Working through side-chain replacements in a minibinder against PilT

The target is twitching motility protein PilT from Actinomycetes, or possibly one domain of it. Its binding site is a largely helical surface with a hydrophobic center and a rim of polar side chains and loops.

Target sequence: MSTIVYDAGALVAAEDGEERMWAIHKRVLARGVAPVVPATVLAEVWRGGRRQHRLGQFVQSCEVEGFSAESARAAGVLLSVAPHGVVDASVVECALRRACPCVTGNRSHLVDLAGTHRINIIDI

Starting 65-residue minibinder: MSRRELALRRFHFLAAEALRERGDDDDDDDEAFNERLYRKLKAFAERNGLPGDVDEAIRELAEEL

Co-folded model of the target and the binder:
């Protein structure tokens, strides 16, 4: 079974308690699959403190993927085609490498970075 | 992913769901809530054969609440 990649907007939606995001996550876990959170995404949203305890447990139900040198080089190549951030590029790189969908609130950025590659997006 | 790894991730999601419910519309009795949360998570761990390392995670979560 293929996994699914979450971007920063997905984690913000989870932190805000948004019903659509929590329903997506529950369905993914029910299929026996752990969603992937790129470590760059975690760094973008995590600040620590008590208000993030719920997000912390949510993320522990996911697989956090480290940002390797190989992935960094591939993300850099994606950035050559669109003027977006490293975090968005790392999400696109992860989704393309894993051949899996991405949950995002920012479709246009990810489509731009994907260039001619096909990327499946689940909007939130 | 192994059956055990999946059960552990579902344990954390159960904790996240309980915390979501508390933050949205639940009562103010933190001690009673924490006790119910602890019992719920422990029962889940027992039903799913999760090991003693889950007990530490439960204790840490209860202390943070």
């Amino acid at each position: 079974m293929s996994t699914i990649v979450y971007d920063a907007g997905a984690l913000v939606a989870a932190e805000d308690g948004e019903e659509r995001m929590w329903a997506i996550h529950k369905r993914v876990l029910a299929r026996g699959v752990a969603p992937v959170v790129p470590a760059t995404v975690l760094a973008e949203v995590w600040r620590g403190g008590r208000r993030q305890h719920r997000l912390g447990q949510f993320v522990q139900s996911c697989e956090v993927e480290g940002f390797s040198a190989e992935s960094a080089r591939a993300a850099g190549v994606l950035l050559s085609v669109a003027p977006h951030g490293v975090v968005d590029a790392s999400v696109v790189e992860c989704a393309l490498r894993r051949a899996c969908p991405c949950v995002t609130g920012n479709r246009s950025h990810l489509v731009d970075l994907a260039g001619t590659h096909r990327i499946n997006i689940i909007d939130i | 992913m192994s059956r055990r790894e999946l059960a552990l991730r579902r344990f954390h999601f159960l904790a996240a769901e309980a915390l979501r419910e508390r933050g949205d519309d639940d009562d103010d009795d933190d001690e009673a809530f924490n006790e119910r949360l602890y019992r719920k998570l422990k029962a889940f761990a027992e039903r799913n054969g999760l090991p003693g390392d889950v007990d530490e995670a439960i204790r840490e979560l209860a202390e943070e609440l």

Every structure and outcome here is computed, and none is measured. The binder's first helix lies across the target's Trp22, Leu29, Gln57 and Phe58, while its third helix reaches the target's His53 and Gln57. Each step makes two replacements in the baseline, the best binder so far, so an outcome belongs to the pair.

Step 1 changes histidine 12 to arginine and glutamate 63 to lysine. His12, in the first helix, hydrogen-bonds to target Gln57 and touches Gln60 and Ser61, while the binder's Glu63 has no steady contact. With these replacements, the target is predicted to find a far looser partner. No reliable pose emerges, perhaps because arginine is too long for histidine's polar niche.

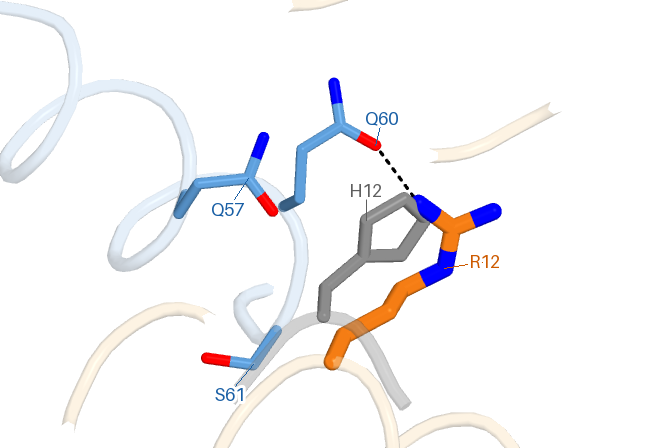
Histidine 12 to arginine, with the old side chain gray, the new one orange, and target Gln57, Gln60 and Ser61 blue. Dashes in these pictures mark polar contacts in a single prediction; the text counts only contacts that most of the models share.

Step 2 changes arginine 9 to histidine and leucine 61 to glutamine. Arg9 lies against target Ala34, Ser61 and Glu63 and hydrogen-bonds to the Cys62 backbone. Leu61, in the third helix, rests on target Gln57. Against the baseline, the variant loses heavily on predicted affinity. Its placement is uncertain, and histidine may fall short of that backbone.

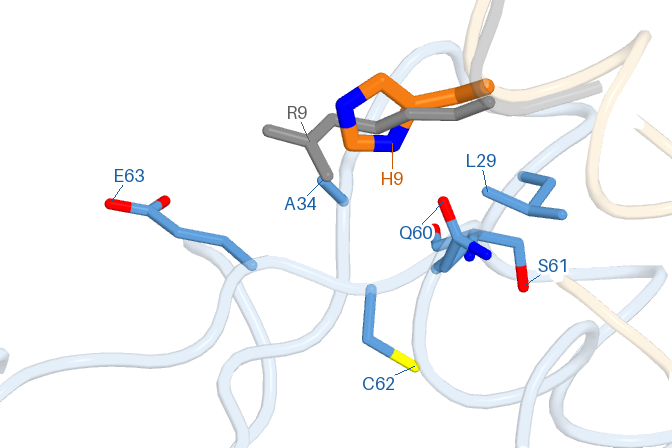
Arginine 9 to histidine, overlaid on the earlier pose near target Ala34, Cys62 and Glu63.

Step 3 changes arginine 10 to lysine and alanine 15 to glycine. Arg10 hydrogen-bonds to the backbone of target Leu29 and Ala30, and Ala15 touches target Gln57. In the model, the variant behaves as a compromised binder. It has no dependable pose, possibly because glycine removes a small contact and loosens the helix.

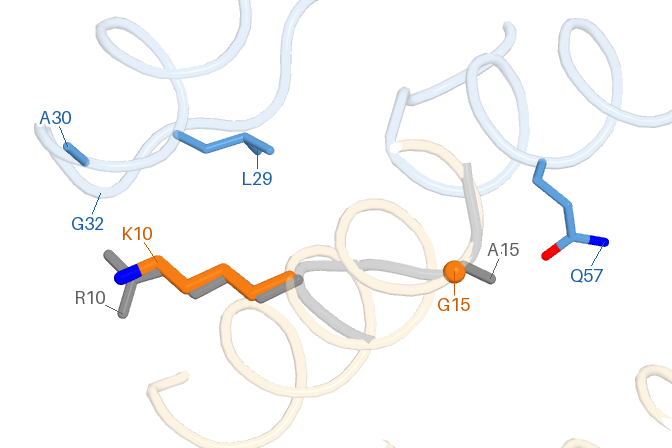
Arginine 10 to lysine and alanine 15 to glycine, near target Leu29, Ala30 and Gln57.

Step 4 changes arginine 9 to glutamine and phenylalanine 13 to tryptophan. Arg9 holds the target's Cys62 backbone, and Phe13 nestles among its Trp22, His25, Lys26 and Leu29. The pair seems to diminish predicted affinity sharply. The complex is poorly defined, but glutamine lacks arginine's reach and charge, and tryptophan may be too bulky.

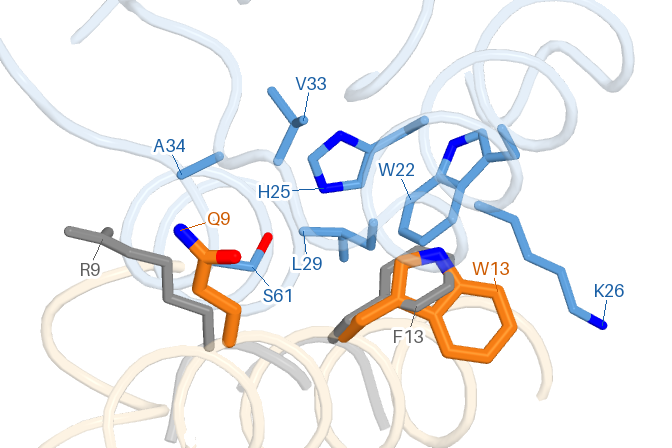
Phenylalanine 13 to tryptophan and arginine 9 to glutamine, overlaid near target Trp22, Leu29 and Ala34.

Step 5 changes phenylalanine 13 to methionine and leucine 19 to valine. Phe13 occupies the hydrophobic center, and Leu19 leans on target His53 and Arg54. Computed against the baseline, the outcome is strongly negative for binding. No pose is convincing, perhaps because a flexible chain fills a ring's space poorly and valine is less suited to a helix.

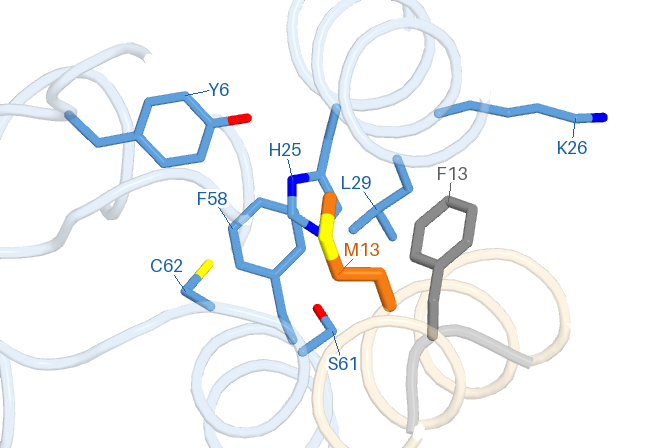
Phenylalanine 13 to methionine, overlaid near target His25, Lys26 and Leu29.

Step 6 changes arginine 10 to phenylalanine and histidine 12 to tyrosine. The old residues hydrogen-bond to the target, Arg10 at the Leu29 and Ala30 backbone and His12 at Gln57. If both go in, the target is expected to find a much looser partner. The geometry is unresolved, though tyrosine's larger ring may not fit where histidine does.

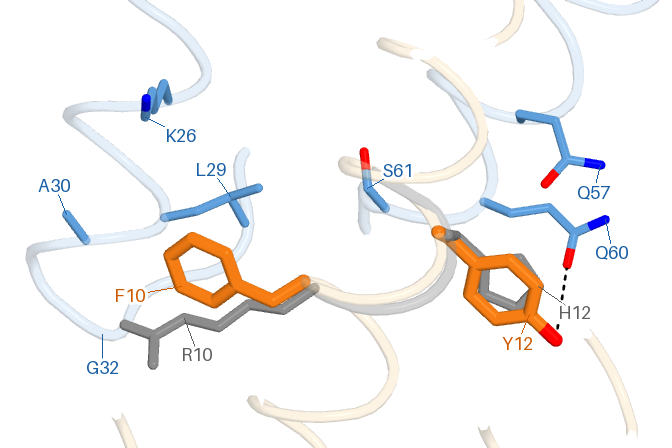
Histidine 12 to tyrosine and arginine 10 to phenylalanine, near target Leu29, Ala30 and Gln57.

Step 7 changes arginine 10 to glutamine and leucine 19 to methionine. Arg10 bonds to the target backbone at Leu29 and Ala30, and Leu19 meets target His53 and Arg54. The variant wins on predicted affinity and replaces the starting design as the baseline. Gln10 only grazes target Leu29, so the arginine's hydrogen bonds appear dispensable. Met19 lies against target Arg54 and Gln57, where its flexible chain may follow their long side chains more closely.

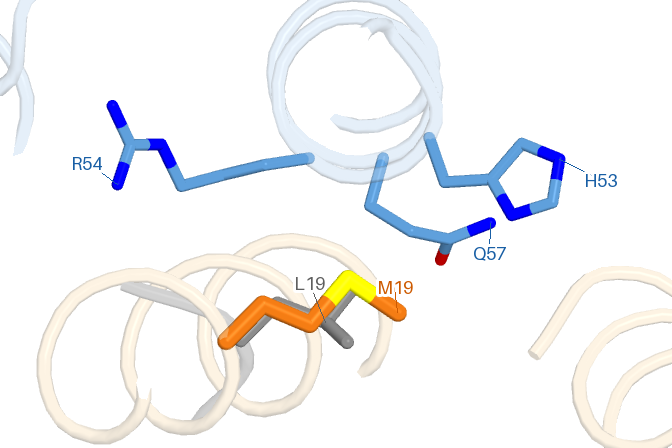
Leucine 19 to methionine, beside target His53, Arg54 and Gln57.

Step 8 changes methionine 1 to serine and leucine 61 to methionine. The terminal Met1 covers target Val33 and Ala34, and Leu61 touches target Gln57. The variant is modelled as a weaker binder. Met61 keeps the Gln57 contact, but Ser1 has no steady partner and the binder's Glu17 leaves target Trp22. Lost nonpolar packing is a plausible cause.

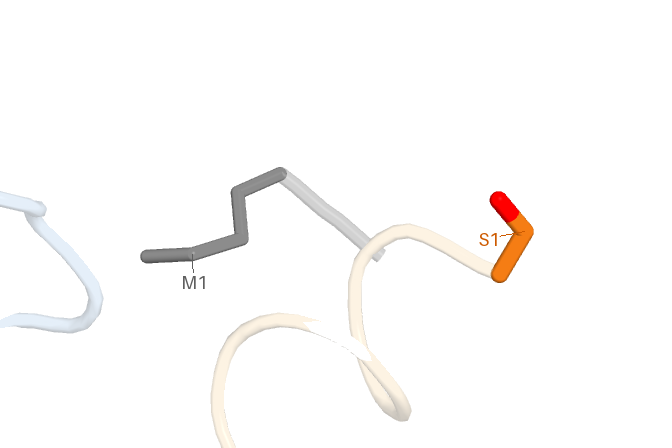
Methionine 1 to serine, with the old binder laid onto the new pose.

Step 9 changes glutamate 5 to methionine and leucine 65 to aspartate. Glu5 sits near the like charge of target Glu63, and the backbone of Leu65, the last residue, hydrogen-bonds to target Arg50. Together they seem to reduce predicted affinity greatly. No trustworthy pose remains, and the contacts offer no clear explanation, since removing a repulsion would normally help.

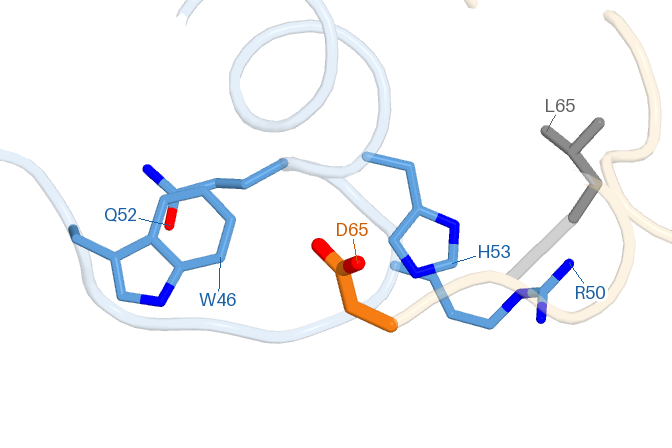
Leucine 65 to aspartate, overlaid near target Arg50 and His53.

Step 10 changes histidine 12 to arginine and arginine 20 to alanine. His12 bonds to target Gln57, while Arg20 hydrogen-bonds to the target's Gly17 backbone and lies against its Trp22 and Arg54. The computed outcome is strongly negative for binding. The binder finds no settled position, plausibly because two polar anchors are disturbed at once.

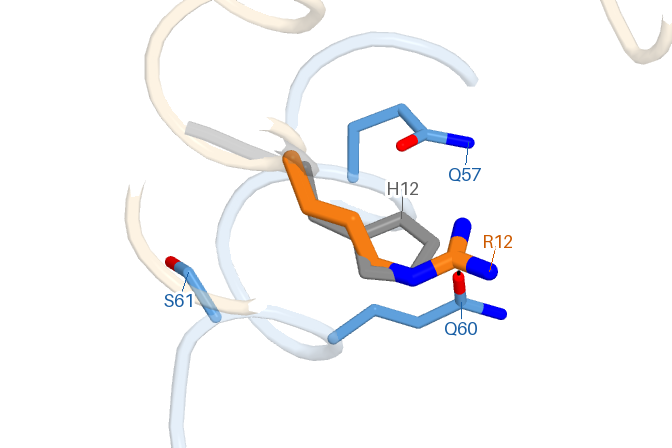
Histidine 12 to arginine, beside target Gln57, Gln60 and Ser61.

Step 11 changes glutamine 10 to isoleucine and leucine 65 to isoleucine. Gln10 brushes target Leu29, and Leu65 reaches target Arg50 through its backbone. With both built in, the target is predicted to find a far looser partner. The pose is unreliable, and these modest contacts do not explain so large a loss.

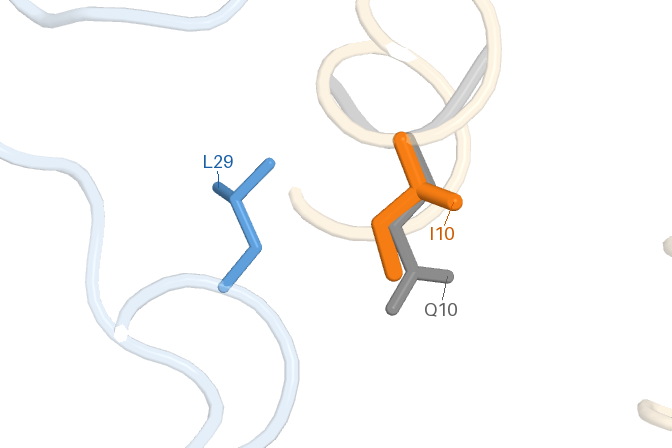
Glutamine 10 to isoleucine, beside target Leu29.

Step 12 changes alanine 15 to serine and arginine 20 to lysine. Ala15 sits against target Gln57, and Arg20 spans target Gly17, Trp22 and Arg54. Against the baseline, the variant loses badly on predicted affinity and has no clear pose. Lysine keeps the charge, so arginine's flat, hydrogen-bonding tip may matter, or serine may suit the close packing poorly.

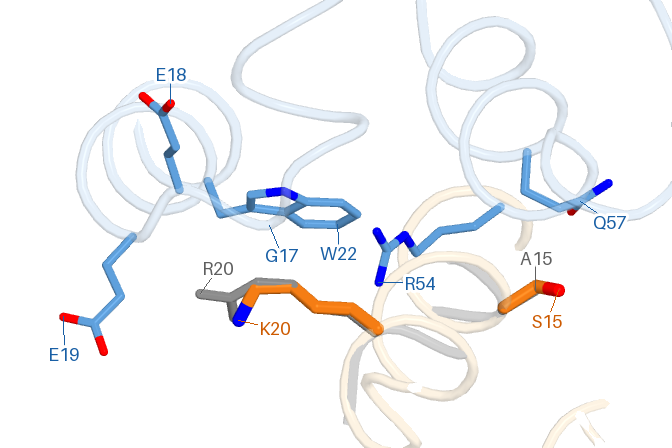
Arginine 20 to lysine and alanine 15 to serine, near target Gly17, Trp22, Arg54 and Gln57.

Step 13 changes leucine 61 to phenylalanine and leucine 65 to arginine. These leucines contact target Gln57 and Arg50, respectively. In the model, the variant behaves as a severely compromised binder. Its placement is doubtful, but the ring could crowd Gln57, and the new positive charge could repel Arg50.

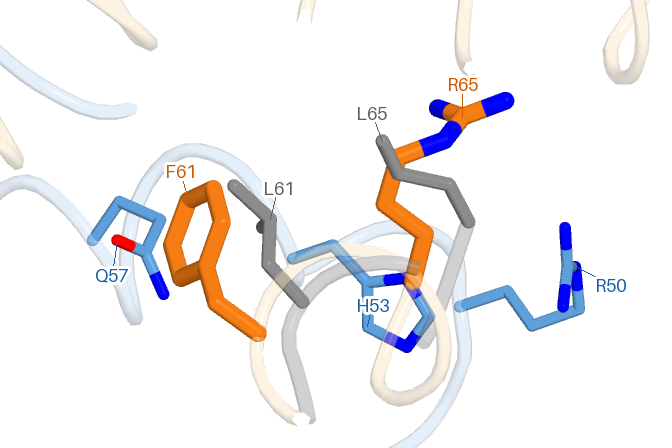
Leucine 65 to arginine and leucine 61 to phenylalanine, overlaid near target Arg50, His53 and Gln57.

Step 14 changes arginine 9 to alanine and glutamate 64 to lysine. In this baseline, Arg9 adds a salt bridge with target Glu63 to its earlier contacts. Glu64 rests on target His53, and its backbone bonds to that residue and Arg50. The pair seems to cut predicted affinity steeply, leaving no credible pose. Alanine cannot supply arginine's bonds, and lysine may be unwelcome near the target's arginines.

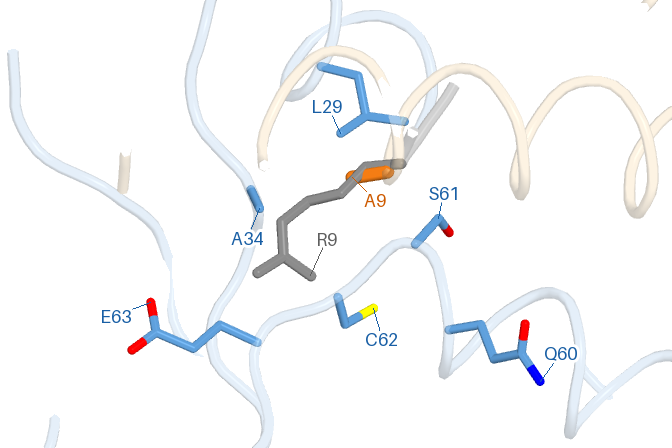
Arginine 9 to alanine, near target Ala34, Ser61, Cys62 and Glu63.

Step 15 changes glutamate 63 to lysine and leucine 65 to valine. The binder's Glu63 has no lasting contact, and the Leu65 backbone bonds to target Arg50. Computed against the baseline, the outcome is negative for binding. Lys63 stays unengaged, and Val65 touches target His53 instead of bonding to Arg50. That trade, or the added positive charge, may be responsible.

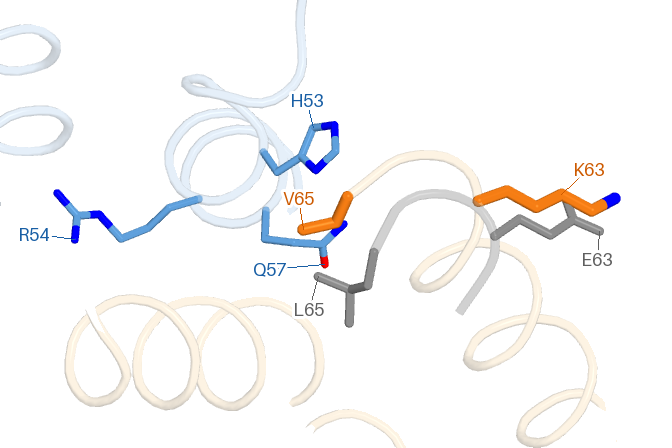
Leucine 65 to valine and glutamate 63 to lysine, with the old binder overlaid, near target His53, Arg54 and Gln57.

Step 16 changes arginine 4 to glutamate and leucine 61 to valine. Arg4, early in the first helix, has no steady target contact, and Leu61 rests on target Gln57. With this pair, the target is predicted to find a far tighter partner, which becomes the baseline. Glu4 remains unengaged, Val61 keeps the Gln57 contact, and the binder's Leu65 gains a backbone hydrogen bond to target His53. The smaller valine may let the third helix settle closer, although the charge reversal could also contribute.

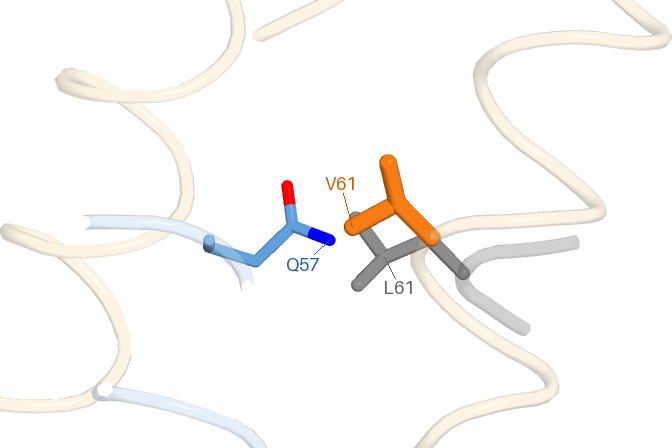
Leucine 61 to valine, beside target Gln57.

Step 17 changes histidine 12 to threonine and glutamate 64 to serine. Both old residues now hydrogen-bond to target Gln57, and Glu64 also holds target His53. The variant loses by a wide margin on predicted affinity. No firm pose appears, perhaps because both new side chains are too short to reach Gln57.

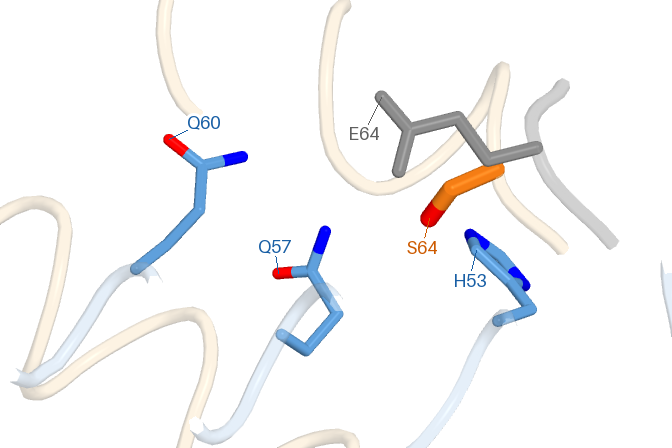
Glutamate 64 to serine, overlaid near target His53, Gln57 and Gln60.

Step 18 changes aspartate 28 to glutamate, in a loop, and alanine 62 to isoleucine, in the third helix. Neither old residue steadily touches the target. In the model, the variant behaves as an improved binder and becomes the baseline. The new residues also lack steady contacts, and the binder's Arg9 loses its salt bridge with target Glu63. The contacts do not explain the gain, which might arise within the binder's own fold.

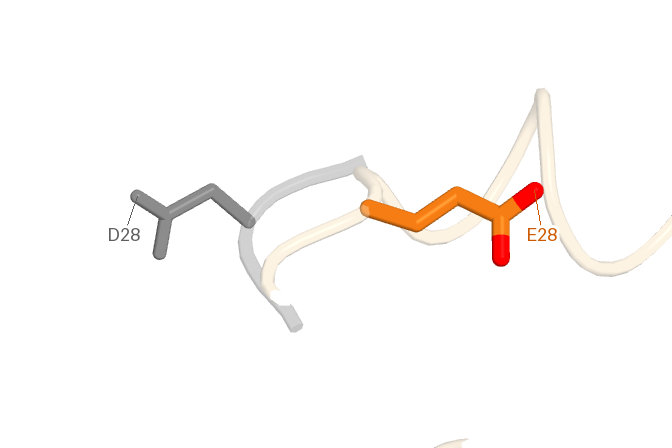
Aspartate 28 to glutamate, with the old binder laid onto the new pose.

Step 19 changes phenylalanine 13 to threonine and arginine 20 to phenylalanine. Both old residues lie against target Trp22, with Phe13 also meeting Leu29 and Arg20 bonding to the Gly17 backbone. The pair seems to diminish predicted affinity greatly. The pose is uncertain, but threonine probably underfills the center, and a phenylalanine side chain cannot donate arginine's hydrogen bond.

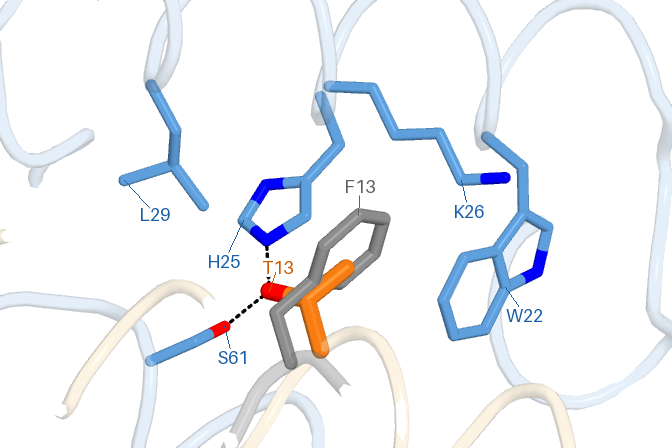
Phenylalanine 13 to threonine, among target Trp22, His25, Lys26 and Leu29.

The best design is the baseline from step 18, carrying Glu4, Gln10, Met19, Glu28, Val61 and Ile62. Its interface is modelled with confidence, and it is predicted to bind far better than the starting design.

Final sequence: MSREELALRQFHFLAAEAMRERGDDDDEDDEAFNERLYRKLKAFAERNGLPGDVDEAIREVIEEL

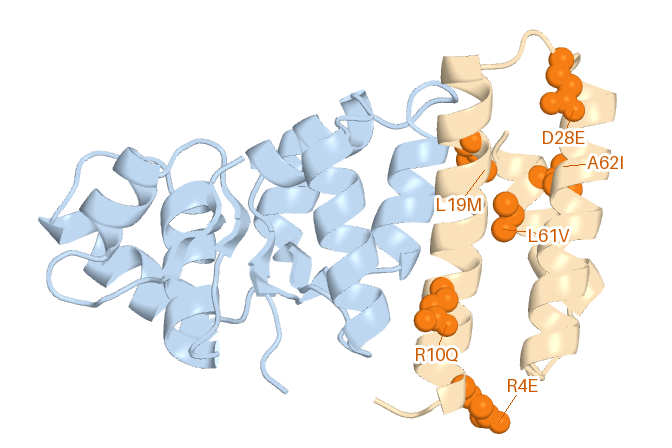
The final complex, with the target pale blue, the binder pale orange, and side chains that differ from the start as orange spheres.

The predictions favor a binder whose first helix covers the site's hydrophobic center with Phe13 and the small Ala16, with Ala15 against target Gln57 and a flexible Met19 along target His53, Arg54 and Gln57. Around these they favor three polar anchors: Arg9 to the target's Cys62 backbone, His12 to its Gln57, and Arg20 to its Gly17 backbone. Every pair that alters one of these anchors or Phe13 fares far worse, although none is tested alone. Position 10 can do without arginine's hydrogen bonds, but glutamine is the only replacement there that appears in an improved design.

At the binder's far end, the predictions favor a compact Val61 against target Gln57, Glu64 bridging target His53 and Gln57, and Leu65 offering its backbone to target Arg50 and His53. They argue against resizing Phe13 or the anchors, putting glycine or serine at position 15, adding bulk or polarity at position 61, and placing positive charge in the last three positions.